Interviewer: The target is an Immunity protein 63 domain-containing protein from Enterobacterales.

Target sequence: MFVPKGGVESSRKITSSLDELLYWIMSSFVREVAYQYELDHRIENNRDGRRITFPMVIELMGKLQPAWGLKAKSEIDETLSRSPYDDGSY

Starting minibinder: SLEEFLERLAKLKGKMRELFGIDEDDAEEFADALEELAESDDPDARMLARAMVNFLERYLIEAAEDEDDEEARELGKQLIRRMAELLKNFLRSR

In silico complex, binder last:
């Protein structure tokens, strides 16, 4: 749960460390919320659940702090570039 | 249940003041924001509140293991203040 604190000599780490720590912590909560929502509203098992959870993560992070919504979107866009949505047939 | 959550929140509020030395008004403001989320009609807000209380309970247990760690105490104060600000942003945006 705890993120290691940067012990190196940069004084800028104090403020930026806390923001990065909070982003990571709050993002984990938001992902938990999004996954539970997807489970509760899942209609079919043949759709990529990330189609529901990823937009929700972006929205909820943005409600916490607008810059975090933009950061989450950027990270999700990069994830999708490597792993596009996959509505597998089963 | 909501009743169990509010009991946990009341204990958490007391521990934040005792372990981190957080001002009574700051602890109350944070607890009030969590209570508002937990009483919300929005299930996402209720779940966020529960996840945050779960995290803080574990964080406070770990912080109590080293009562002389001033850096950890200061970090805890900053986390609580920042989390309260984030929750207020969330509540306004709903």
């Amino acid at each position: 749960m705890f993120v290691p604190k940067g012990g190196v000599e940069s004084s800028r780490k104090i403020t930026s460390s806390l923001d990065e720590l909070l982003y990571w912590i709050m993002s984990s909560f938001v992902r938990e919320v999004a996954y539970q929502y997807e489970l509760d509203h899942r209609i079919e098992n043949n759709r990529d659940g990330r189609r529901i959870t990823f937009p929700m993560v972006i929205e909820l992070m943005g409600k916490l702090q607008p810059a975090w919504g933009l950061k989450a979107k950027s990270e999700i866009d990069e994830t999708l570039s490597r792993s596009p949505y996959d509505d597998g047939s089963y | 249940s909501l009743e169990e959550f509010l009991e946990r929140l009341a204990k958490l509020k007391g521990k934040m003041r005792e372990l981190f030395g957080i001002d009574e008004d700051d602890a109350e403001e944070f607890a009030d924001a969590l209570e508002e989320l937990a009483e919300s009609d929005d299930p996402d807000a209720r779940m966020l509140a529960r996840a945050m209380v779960n995290f803080l309970e574990r964080y406070l247990i770990e912080a109590a293991e080293d009562e002389d760690d001033e850096e950890a105490r200061e970090l805890g104060k900053q986390l609580i203040r920042r989390m309260a600000e984030l929750l207020k942003n969330f509540l306004r945006s709903r």

All structures and effects on binding discussed here come from a computer model, with nothing measured.

The first step combines E71→M, L75→M and L79→F in binder helix 4. What happens?

Designer: Predicted affinity falls sharply. Originally, binder L79 rests against target L22, binder L75 grazes target L18 and L21, and binder E71 has no steady partner. The variant cannot be placed reliably on the target. Phenylalanine may be too bulky for this leucine patch, but no mutation is isolated.

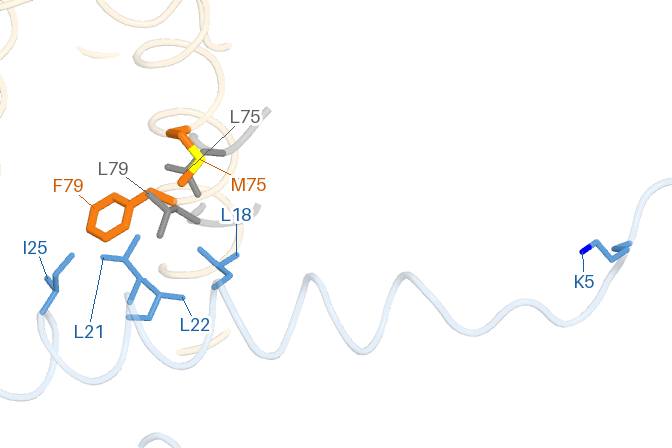
Binder L79→F and L75→M near target L18, L21 and L22, with old side chains gray, new ones orange and target residues blue. In every panel, a dashed line is a polar contact in that particular model; some don't hold up in repeat predictions, and the text doesn't count them.

Interviewer: Back on the starting design, what about F90→M in helix 4?

Designer: It is predicted to be strongly deleterious. Binder F90 nestles against target L60, K63 and L64, and its backbone hydrogen-bonds to that of K63. With methionine, the docking becomes uncertain, suggesting that a flexible chain cannot replace the broad ring.

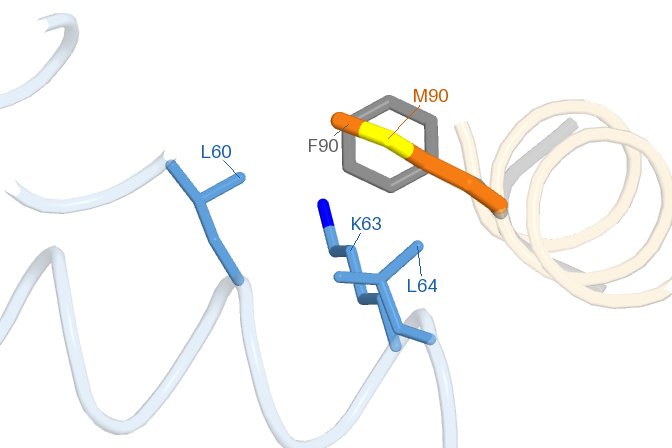
Binder F90→M beside target L60, K63 and L64.

Interviewer: And S93→W, near that helix's end?

Designer: That is far inferior by the score. The small serine lies against target K63, whereas the tryptophan variant finds no dependable position. There may be too little room for an indole.

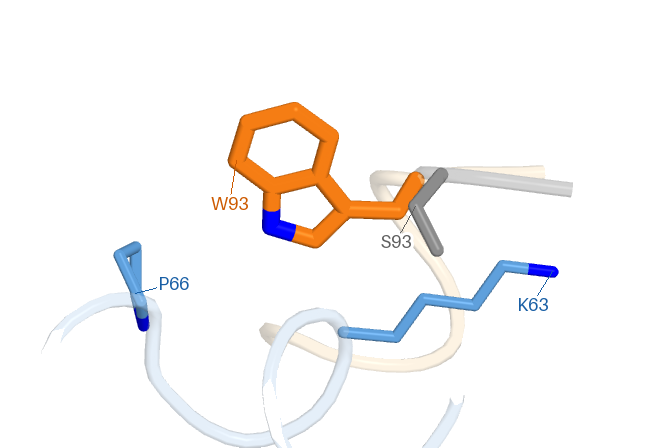
Binder S93→W beside target K63 and P66.

Interviewer: How does M47→E in helix 3 fare with L75→T and F90→M?

Designer: Predicted affinity drops steeply. Binder M47 originally touches target V33 and Q36, and the new contacts are unresolved. Glutamate and threonine reduce the nonpolar surface, but F90→M already does comparable damage alone.

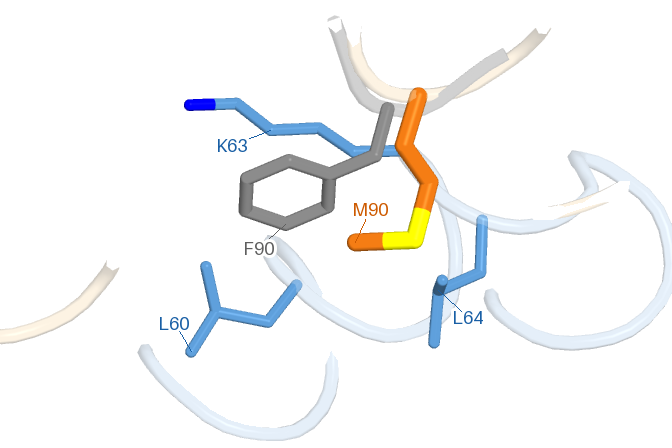
Binder F90→M, overlaid on the earlier pose, near target L60, K63 and L64.

Interviewer: What about E71→Q, M83→H and L86→M, all in helix 4?

Designer: Together they are predicted to be highly deleterious. Binder M83 normally meets target L22, and binder L86 meets target L64 and W68. No convincing complex emerges for the variant. Polar histidine may suit this greasy surface poorly, though its share is unknown.

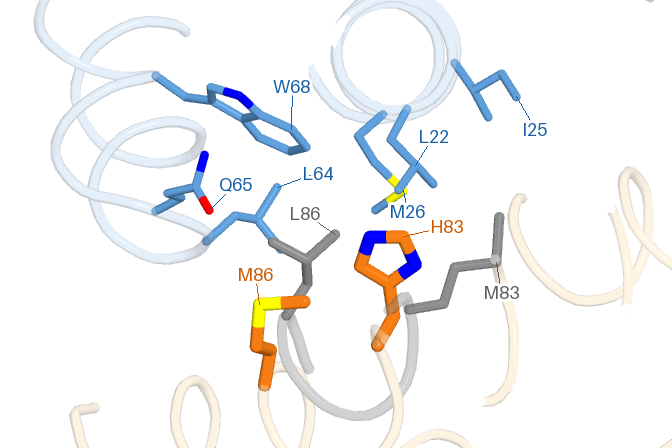
Binder L86→M and M83→H, overlaid on the earlier pose, near target L22, M26, L64 and W68.

Interviewer: What does L48→R do in helix 3?

Designer: The variant is much inferior by the score. The leucine leans on target F29, and with arginine the binder's placement is unclear. Burying a charge among hydrophobic residues is a plausible cost.

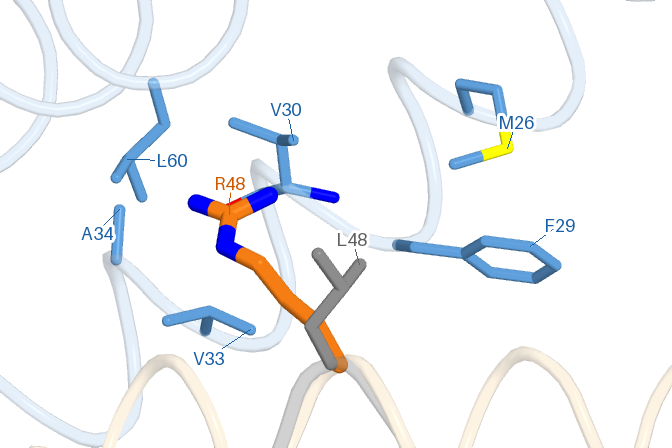
Binder L48→R, overlaid on the earlier pose, near target F29, V30 and V33.

Interviewer: And F90→G?

Designer: Predicted affinity falls a long way. Glycine removes the ring that covers target L60, K63 and L64, and no trustworthy arrangement remains. Its flexibility may also loosen the helix.

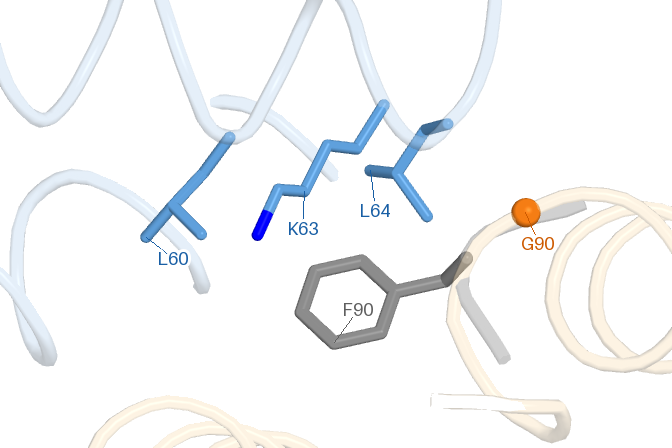
Binder F90→G near target L60, K63 and L64.

Interviewer: What about L86→M alone?

Designer: It is predicted to be severely deleterious. Leucine's fit against target L64 and W68 gives way to an uncertain docking. Both side chains are hydrophobic, so the branched shape probably matters.

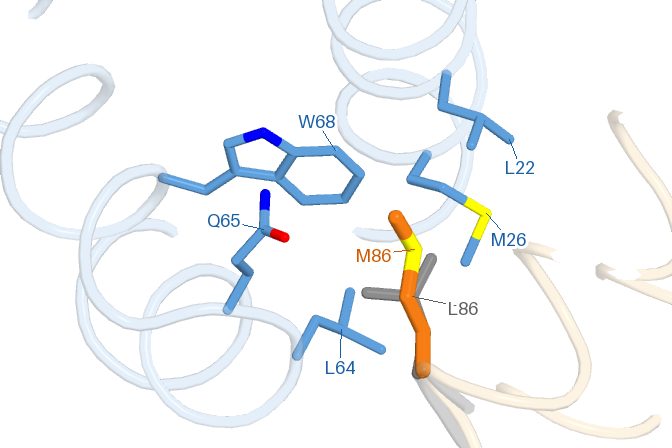
Binder L86→M near target L22, L64 and W68.

Interviewer: How does F90→I compare?

Designer: By the score it is far inferior, so the starting design remains the current lead. Its contacts cannot be assigned reliably. With methionine, glycine and isoleucine all losing, the patch around target L60 and L64 seems to prefer an aromatic ring.

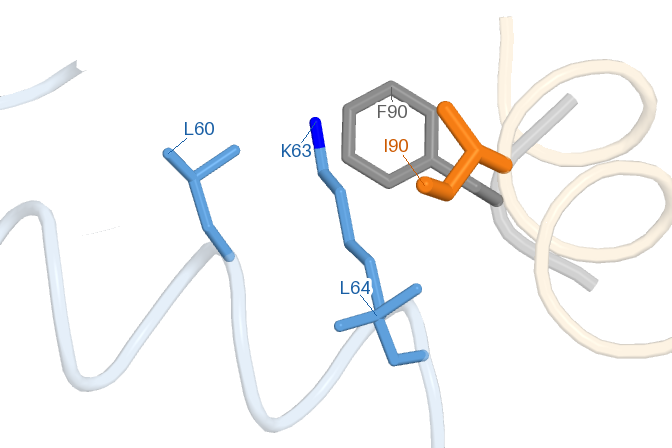
Binder F90→I beside target L60, K63 and L64.

Interviewer: What happens with A51→Q in helix 3?

Designer: Predicted affinity rises sharply, making this the current lead. Alanine reaches only target F29, while glutamine keeps that contact and extends to target E32. Its methylenes can lie against the ring and its amide tolerates a polar neighbor, which may suit this border of the hydrophobic patch.

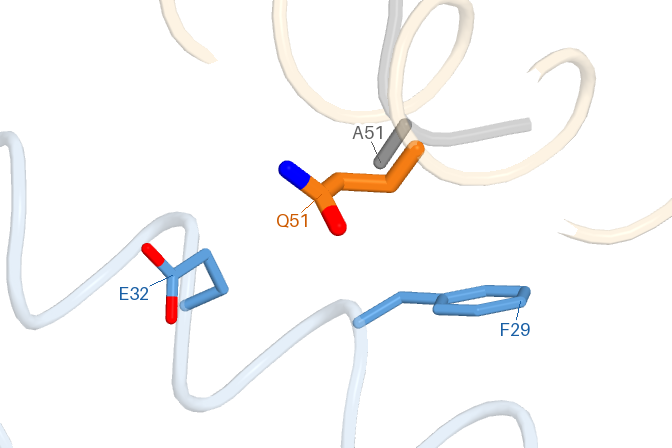
Binder A51→Q beside target F29 and E32.

Interviewer: With Q51 carried forward, what about L34→V in binder helix 2, plus G76→A and M83→L in helix 4?

Designer: This step is predicted to be strongly deleterious. Binder positions 34 and 76 have no lasting target contact before or after, and position 83 touches target L22 either way. The contacts do not explain the loss.

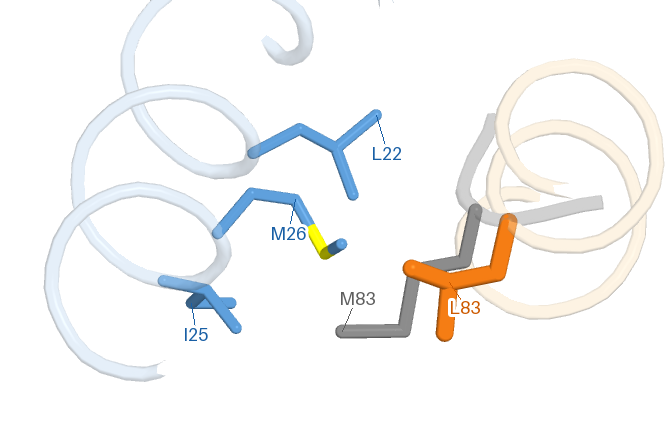
Binder M83→L near target L22, I25 and M26.

Interviewer: And R58→Q in helix 3?

Designer: It is predicted to be about neutral, and the current lead stays. Neither side chain engages the target steadily.

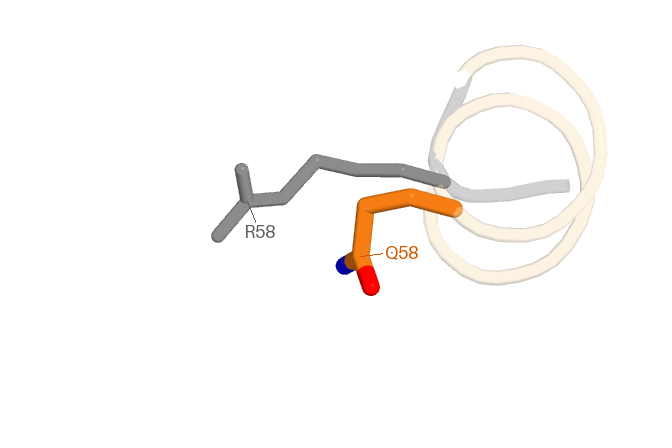
Binder R58→Q, with no target residue close enough to draw.

Interviewer: What does M83→L do by itself?

Designer: Predicted affinity falls steeply. Leucine still meets target L22, but the backbone hydrogen bond between binder F90 and target K63 disappears. The shorter, branched side chain may change how helix 4 sits. This mutation could account for the earlier loss alongside L34→V and G76→A.

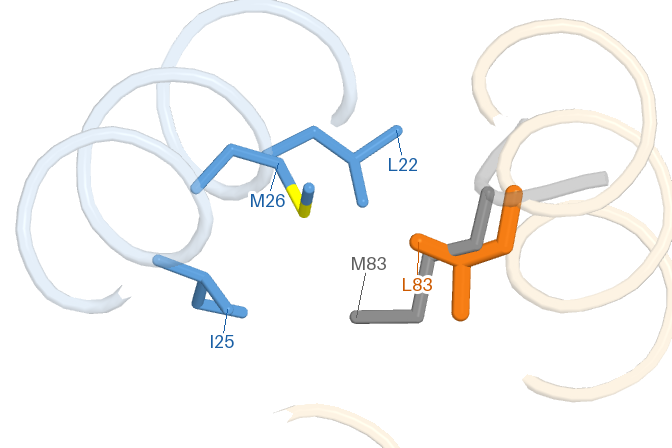
Binder M83→L beside target L22, I25 and M26.

Interviewer: How about D44→F and M52→Y in helix 3, with L79→M?

Designer: The combination is inferior by the score. In the current lead, binder D44 touches only target V33, and phenylalanine adds target Y37, M56 and L60. Binder Y52 keeps methionine's partners, target M26 and F29, while binder M79 settles against target L18 and L22, which leucine only brushes. However, binder Q51 loses target E32, which might offset the added packing.

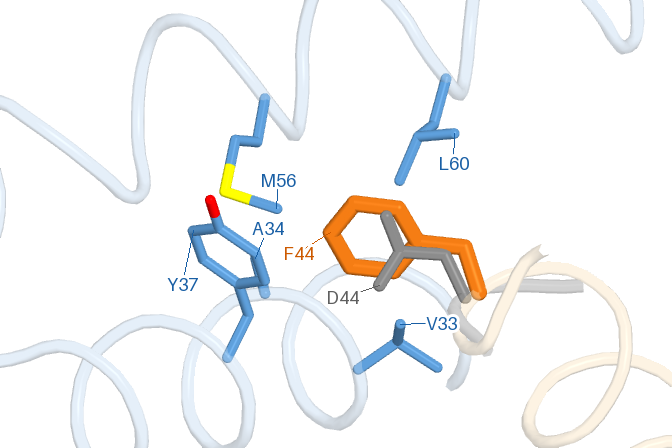
Binder D44→F near target V33, Y37, M56 and L60.

Interviewer: What about D44→Y, Q51→K and F90→Q?

Designer: There is a large fall in predicted affinity. Binder Y44 extends beyond target V33 to Q36, Y37 and H41, and hydrogen-bonds to target D40. Binder K51 keeps glutamine's contacts and adds a salt bridge to target E32, and binder L79 and L86 also gain packing.

Yet binder Q90 only skims target K63 and L64, binder N89 loses its hydrogen bond to the target L64 backbone, and binder S93 leaves target K63. Loosening this end of helix 4 probably outweighs the gains, consistent with the other F90 replacements.

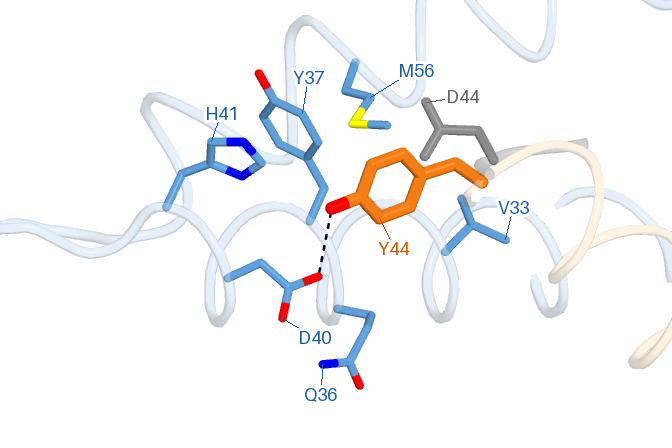
Binder D44→Y near target V33, Q36, Y37, D40 and H41.

Interviewer: And P43→E, D44→P and R58→Q, all in helix 3?

Designer: This step is predicted to be beneficial and gives the new current lead. Binder P43 has no steady contact, whereas E43 lies against target Y37 and hydrogen-bonds to target H41, despite the like charge of target D40 nearby. Binder P44 exchanges target V33 for Y37, M56 and L60, and binder M47 also gains target Y37.

Proline is often tolerated at the start of a helix, and its nonpolar ring may suit this patch better than aspartate. Since R58→Q is neutral alone, the gain probably comes from position 43, 44 or both.

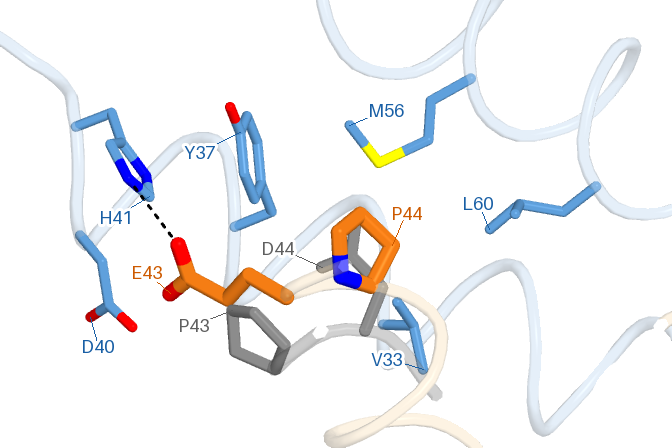
Binder D44→P and P43→E near target Y37, D40, H41, M56 and L60.

Interviewer: Which design is best overall?

Designer: The one carrying P43→E, D44→P, A51→Q and R58→Q. It is far superior to the start by the score, and its interface is modelled with confidence.

Final sequence: SLEEFLERLAKLKGKMRELFGIDEDDAEEFADALEELAESDDEPARMLARQMVNFLEQYLIEAAEDEDDEEARELGKQLIRRMAELLKNFLRSR

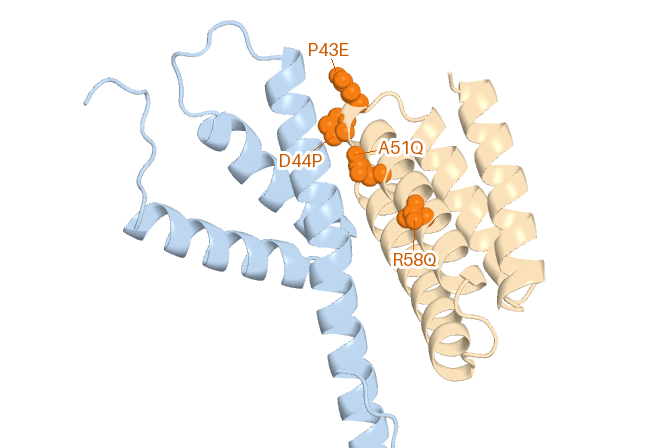
The whole final complex, with the target pale blue, the binder pale orange and side chains that differ from the start as orange spheres.

Interviewer: What does this target want from a binder?

Designer: The predictions favor two helices presenting a closely fitted hydrophobic face with polar edges. On helix 4, they favor aromatic F90 against target L60, K63 and L64, branched L86 against target L64 and W68, and flexible M83 against target L22 and M26. Binder L75 and L79 cover target L18, L21 and L22. Around them, binder R82 forms a salt bridge with target D19, and binder N89 hydrogen-bonds to the target backbone.

On helix 3, binder M47, M52 and F55 cover the surface around target M26, F29 and V33. The clearest predicted gain is glutamine at binder position 51, spanning target F29 and E32. Binder E43 and P44 are favored as a pair near target Y37.

The predictions argue against replacing binder F90, putting arginine at 48 or tryptophan at 93, and even swapping leucine and methionine at 83 or 86. They also disfavor the combinations that add contacts while giving up those of binder Q51 or the end of helix 4.